# Minibinder variants against a DUF6876 family protein

The target was a DUF6876 family protein from Burkholderiaceae.

Target sequence (possibly a single domain): MQDKDTILRDLPNFTGTTHWYRIYPKVLLTDGTKYLADAADAYWLMDAVASHIMGREKVDSFAVVKLDVVGSAAVLTLDDGNGNVFASQDIPFTTFPLDEILVYCEWDGQRWTILLPSEH

Starting binder sequence: RERGERLERLAQEFAEILRNQADSEEQVDKAFEEFLRKAIPNLDPAEAEYLREFLGRLRELIRSRFR

All structures and effects below came from a computational model and remain predictions, untested by measurement.

## Q12N and R65F

Q12N with R65F was predicted to boost binding. In the binder's first helix, Asn12 kept Gln12's packing and backbone hydrogen bond with target Trp44 but left Tyr43. In its third helix, Arg65 had only grazed target Pro25, whereas Phe65 lay against Tyr24, Pro25, Lys26 and Met54. An aromatic ring plausibly suited this largely nonpolar patch, though neither swap was tested alone. Both were carried forward.

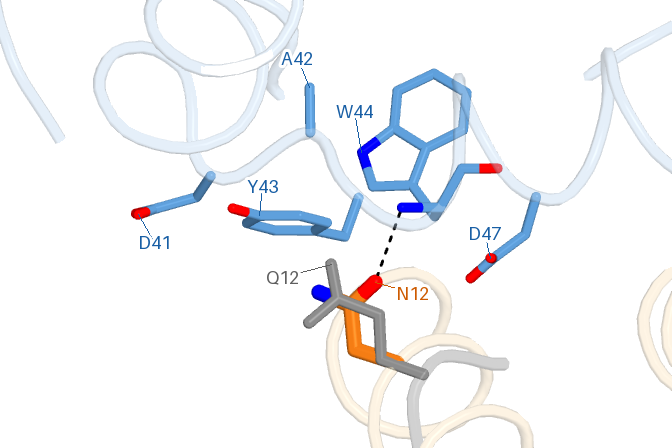
Q12N, with the old side chain in gray, the new one in orange, and target residues including Tyr43, Trp44 and Asp47 in blue. These views use one predicted model apiece and draw its polar contacts as dashes; a bond that most other predictions lack is treated as absent in the text.

## E47Y and F65Q

This variant was predicted to diminish binding relative to the best design so far. Binder residue 47, in the third helix, moved from target Phe93 to Pro92, and binder Arg3 and Leu7 also lost Phe93. Gln65 hydrogen-bonded to the target's Lys26 backbone and kept Pro25 but gave up Tyr24 and Met54. Reduced nonpolar packing at either site may have been the cost.

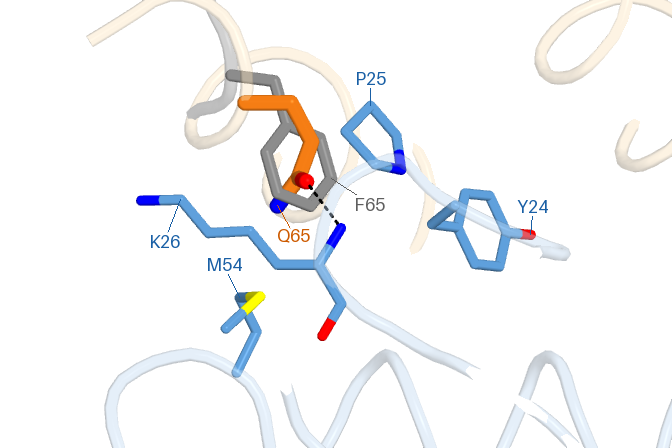
F65Q beside target Tyr24, Pro25, Lys26 and Met54.

## G4W and E5H

Together, G4W and E5H were predicted to be strongly deleterious. Gly4, in the binder's first helix, had skimmed target Phe93, Thr94 and Thr95; Trp4 packed against Ser72 and Phe93. His5 kept little of Glu5's contact with Thr95, and binder Phe54 lost target Trp44. The bulky indole may have disturbed how the helix sat.

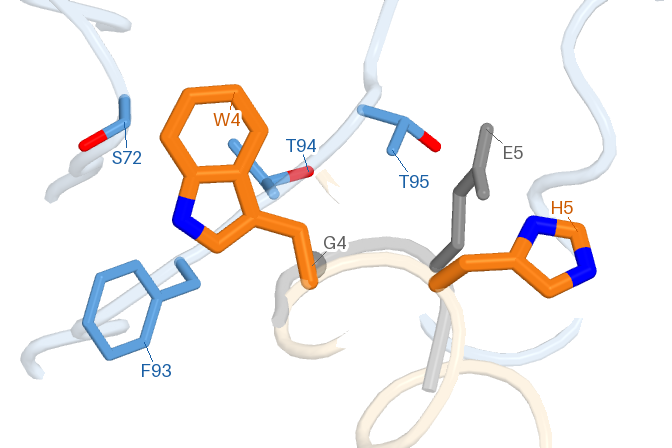
G4W and E5H near target Ser72, Phe93, Thr94 and Thr95.

## Y50L and F54M

Replacing these two aromatics in the binder's third helix was predicted to diminish binding sharply. Tyr50 had hydrogen-bonded to target Gln89 and rested on Ile91 and Pro92; Leu50, with no hydroxyl, touched Pro92 and Phe93 instead. Met54 made no lasting contact where Phe54 had covered target Trp44, Asp47 and Ala48. Binder Arg57 also lost Gln89. The rings probably filled space that the replacements could not.

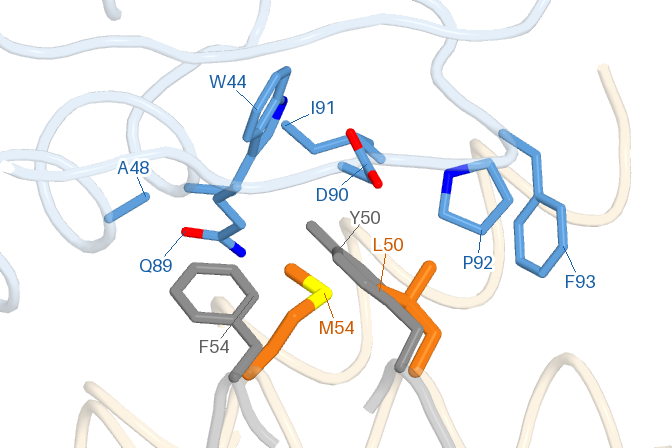
Y50L and F54M with target Trp44, Ala48, Gln89, Ile91, Pro92 and Phe93.

## G4W and F65M

The pairing of G4W with F65M was predicted to be highly deleterious. The model could not place this binder reliably, so there were no new contacts to interpret. Trp4 had already appeared in a poor variant, which left the effect of trading the Phe65 ring for flexible methionine unclear.

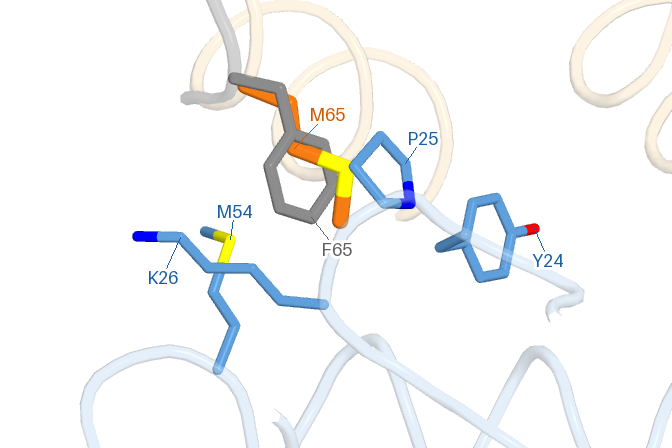
F65M and target Tyr24, Pro25, Lys26 and Met54.

## G4F and R19Y

G4F plus R19Y was predicted to diminish binding greatly. Phe4 reached target Phe93, but binder Glu8 stopped packing on Thr95. Farther along the first helix, Tyr19 lay on target Tyr24 and Pro25, giving up Arg19's contact with Ile23 and its salt bridge to Asp47. Crowding at position 4 was again a possible cause.

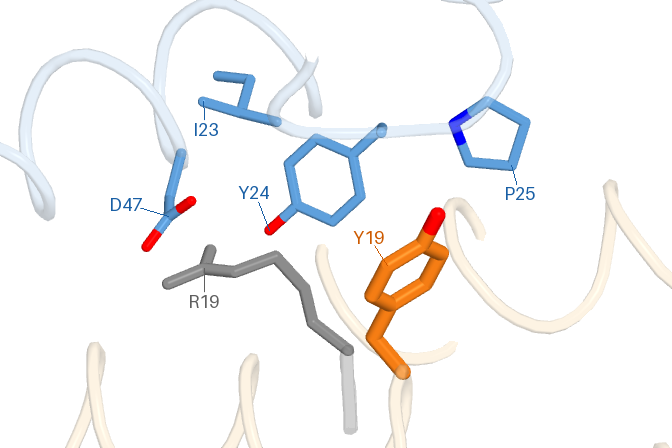
R19Y near target Ile23, Tyr24, Pro25 and Asp47.

## R19L and E47D

This combination was predicted to be roughly neutral. Binder Leu19 kept target Tyr24 but lost Ile23 and the salt bridge, while the shorter binder Asp47 only brushed target Pro92 and Phe93. Binder Glu8 regained a hydrogen bond to target Trp44. The salt bridge therefore seemed dispensable in this setting. Neither swap was kept.

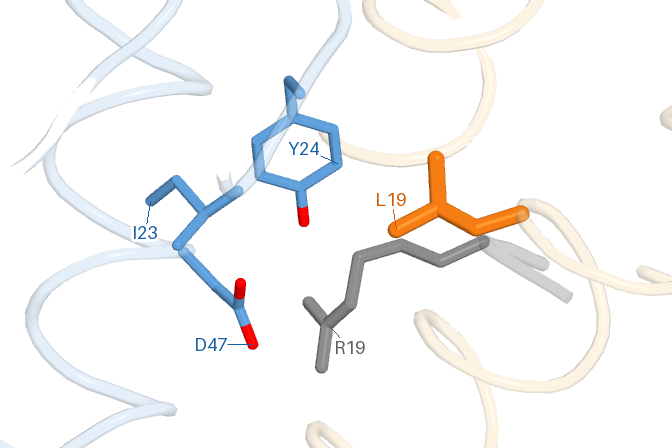
R19L beside target Ile23, Tyr24 and Asp47.

## A22V and A46E

A22V with A46E was predicted to be beneficial. Binder residue 22, in a loop, had no stable target contact before or after. In the third helix, Glu46 reached target Pro92 and Phe93, which Ala46 had not. Its longer side chain may have added useful packing, although an indirect effect of Val22 could not be excluded. Both swaps joined the best design so far.

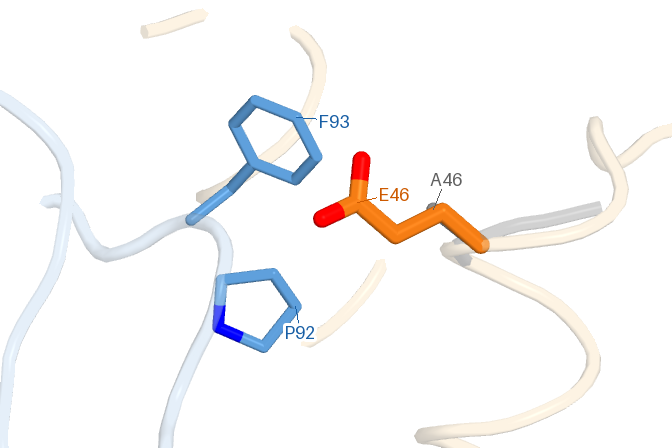
A46E next to target Pro92 and Phe93.

## E8N and Y50W

A large drop in binding was predicted for E8N with Y50W. Binder Glu8 had hydrogen-bonded to target Thr94 and Thr95, including the Thr95 backbone. Uncharged Asn8 kept a bond to Thr95 and packing on Trp44, but lost Thr94 and the backbone bond. Binder Trp50 stayed on target Ile91 and Pro92 while exchanging the Gln89 hydrogen bond for one to the Asp90 backbone. Either disrupted polar site could have been responsible.

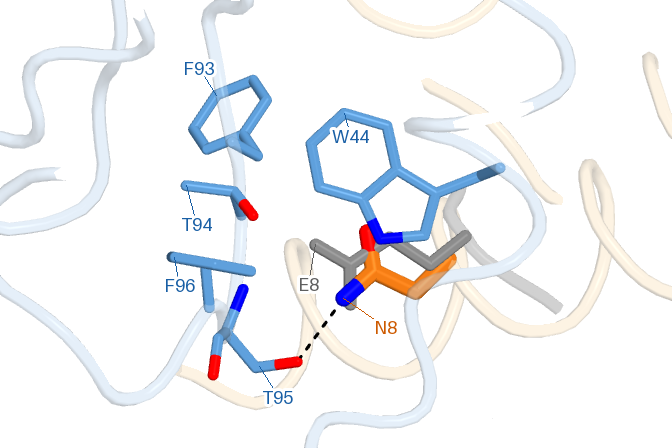
E8N among target Trp44, Thr94 and Thr95.

## G4Y and F65M

These swaps were predicted to diminish binding severely, and the complex had no dependable modelled arrangement. Every aromatic tried at binder position 4 had now accompanied a large loss, suggesting little room near target Phe93 to Thr95. Met65, only ever paired with such a ring, could not be judged separately.

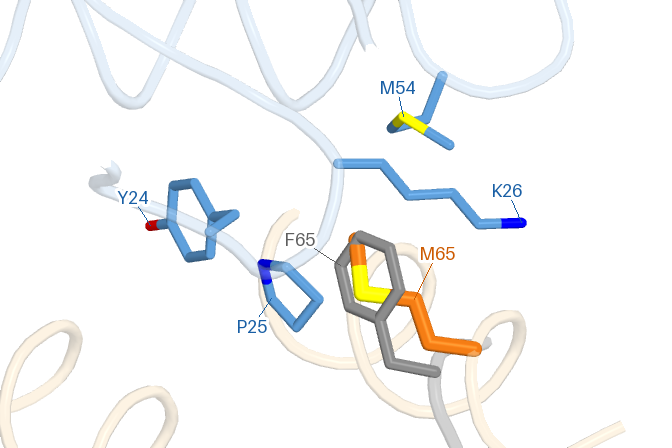
F65M at the target patch of Tyr24, Pro25, Lys26 and Met54.

## E46Q and R57E

E46Q with R57E was predicted to be very deleterious. Binder Glu46 had rested on target Pro92 and Phe93, and Arg57, in the third helix, had packed on His52 and hydrogen-bonded to Gln89. The variant's placement was too uncertain to show what became of these contacts. Reversing the charge near a target surface that includes Asp47 and Asp90 was one possible explanation.

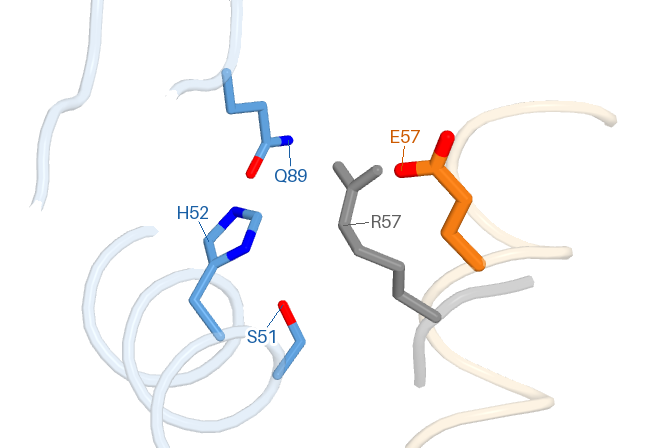
R57E near target Ser51, His52 and Gln89.

## R3N and R57S

Shortening these two binder arginines was predicted to diminish binding substantially. Asn3, in the first helix, no longer held target Phe93, and binder Leu7, Glu46 and Glu47 lost it too. Ser57 just reached target Ser51, leaving His52 and Gln89. Uncovering the Phe93 ring may have mattered as much as the change at 57.

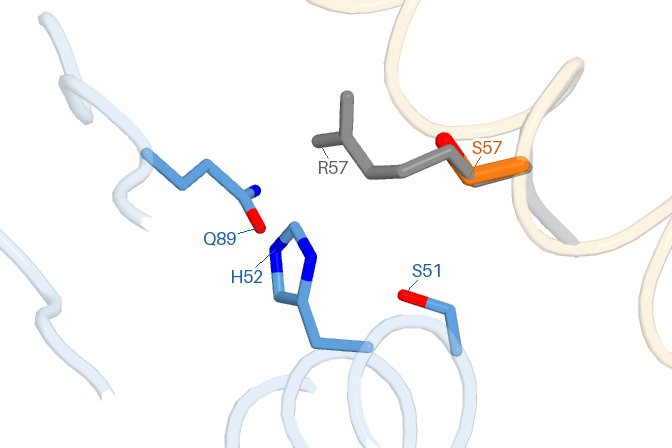
R57S with target Ser51, His52 and Gln89.

## R1M and E8D

The variant carrying R1M and E8D was predicted to boost binding. At the binder's N-terminus, Met1 lost Arg1's faint contact with target Thr95. Asp8 no longer packed on Thr95 but, unlike Asn8, preserved the hydrogen bonds to Thr94, Thr95 and the Thr95 backbone. Binder Asn12 gained a bond to the target's Asp41 backbone, and Ala15 met target Asp47. The shorter carboxylate may have let the helix settle closer. Both swaps were retained.

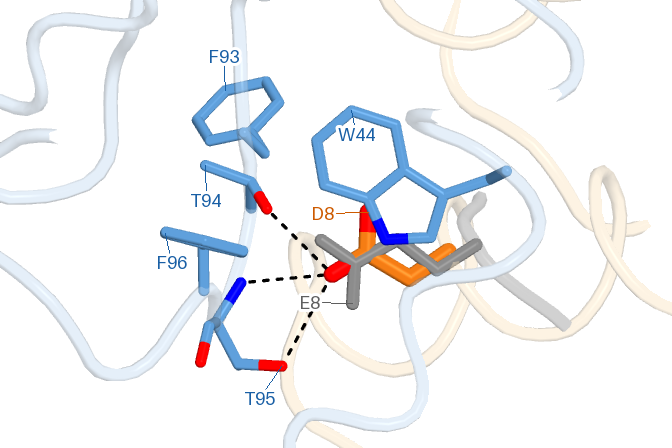
E8D beside target Trp44, Thr94 and Thr95.

## A15G and I62K

A15G with I62K was predicted to be beneficial. Gly15, in the binder's first helix, barely met target Asp47, where Ala15 had packed. Lys62, in the third helix, lay on target Tyr24 as Ile62 had. Elsewhere, binder Asn12 gained a hydrogen bond to the target's Tyr43 backbone, and Arg19 packed on that residue. Removing a methyl group perhaps allowed a closer approach, though Lys62 might also have contributed. Both entered the best design so far.

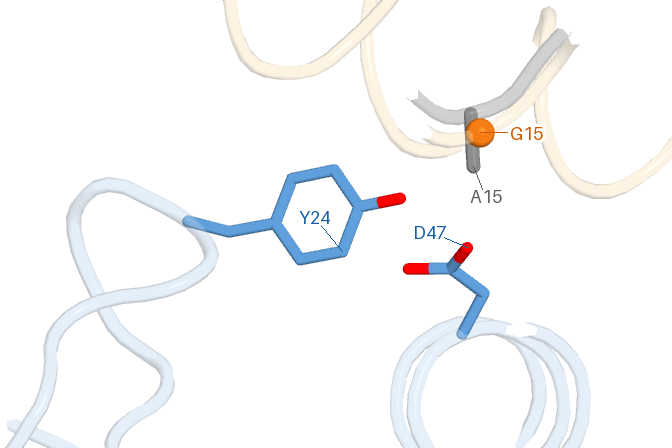
A15G near target Tyr24 and Asp47.

## F54L and R57H

Binding was predicted to diminish with F54L and R57H. Binder Phe54 had spanned target Trp44, Ala48 and Gln89; Leu54 only grazed Gln89. His57 scarcely touched target Ser51 and lost His52 and Gln89, and binder Tyr50's hydrogen bond to Gln89 disappeared as well. Like methionine, leucine seemed a poor substitute for the ring at 54.

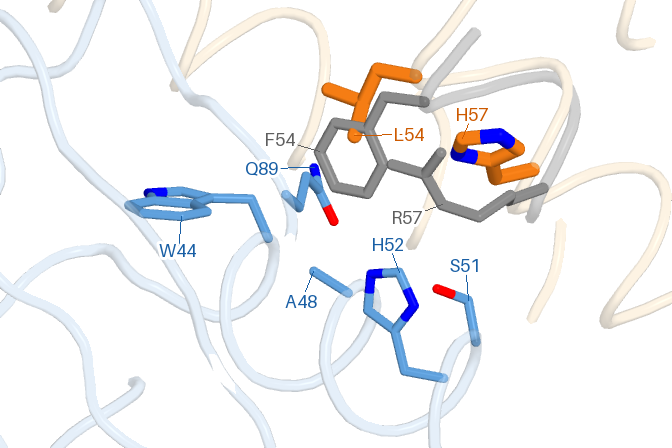
F54L and R57H with target Trp44, Ala48, Ser51, His52 and Gln89.

## R3K and R57L

The effect of R3K with R57L was predicted to be about neutral. Binder Lys3 kept target Phe93, presumably through its long aliphatic stem. Leu57 made only light contact with target Ser51, His52 and Gln89, and no hydrogen bond. Neither Arg57's charge nor its bond thus appeared essential, and the contacts did not explain why this variant fared better than the one with His57. The swaps were not adopted.

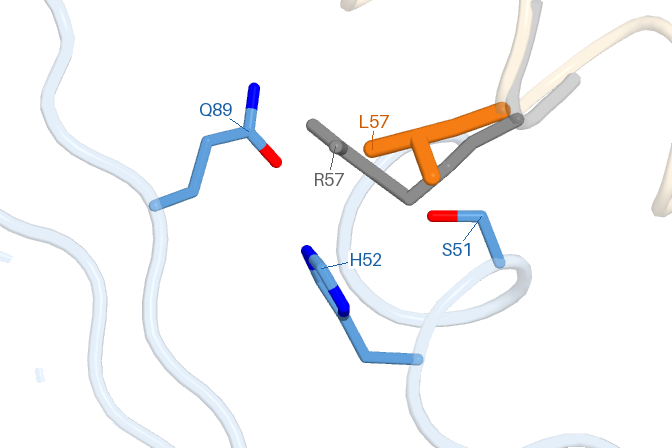
R57L beside target Ser51, His52 and Gln89.

## G15V and L58Y

G15V with L58Y was predicted to be strongly deleterious. Binder Val15 packed on target Asp47. In the third helix, Tyr58 extended Leu58's contact with Asp47 to Trp44 and Ala48 and hydrogen-bonded to the Trp44 backbone. However, binder Arg19 lost target Tyr24 and Tyr43, and Glu46 lost Pro92. Despite the added contacts, two larger side chains around target Asp47 may have wedged the binder out of position.

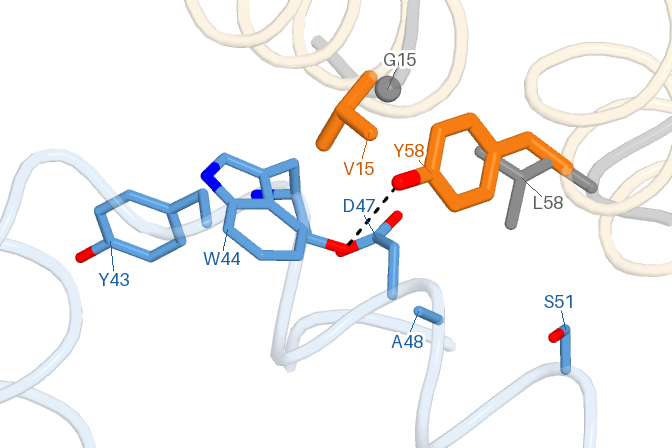
L58Y and G15V around target Tyr43, Trp44, Asp47, Ala48 and Ser51.

## The final design

The best design overall carried R1M, E8D, Q12N, A15G, A22V, A46E, I62K and R65F. It was predicted to bind far better than the starting design, with a confidently modelled interface.

Final binder sequence: MERGERLDRLANEFGEILRNQVDSEEQVDKAFEEFLRKAIPNLDPEEAEYLREFLGRLRELKRSFFR

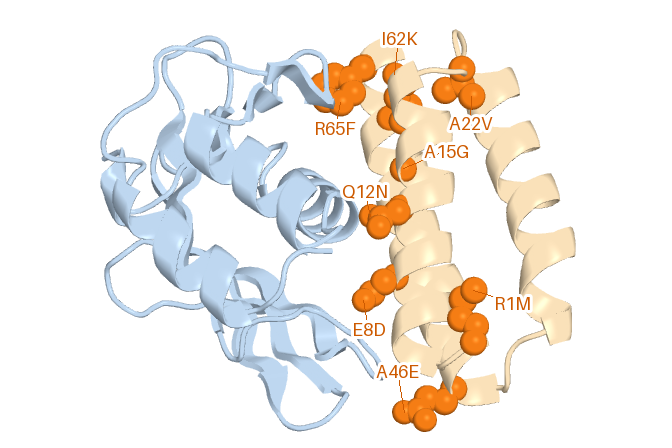
The final complex, with the target in pale blue, the binder in pale orange and side chains that differ from the start as orange spheres.

## What this target wants

Because swaps came in pairs, these preferences are inferences. In the binder's first helix, the predictions favored a carboxylate at 8, preferably aspartate, for target Thr94 and Thr95, and asparagine at 12 for the backbone of Asp41, Tyr43 and Trp44. They favored covering target Phe93 with a long side chain at 3, arginine or lysine, alongside Leu7 and Glu46.

In the third helix, they favored aromatic rings: Tyr50 against target Gln89, Ile91 and Pro92; Phe54 against Trp44 and Ala48; and Phe65, beside Leu61 and Lys62, on the patch around Tyr24. Binder Arg19 and Arg57 could each give way to leucine with little predicted change.

The predictions argued against aromatics at binder position 4, added bulk at 15 and 58 together, replacing Tyr50 or Phe54, and glutamate, serine or histidine at 57. Glycine at 4 and 15 was favored, probably because the first helix lay close to the target there.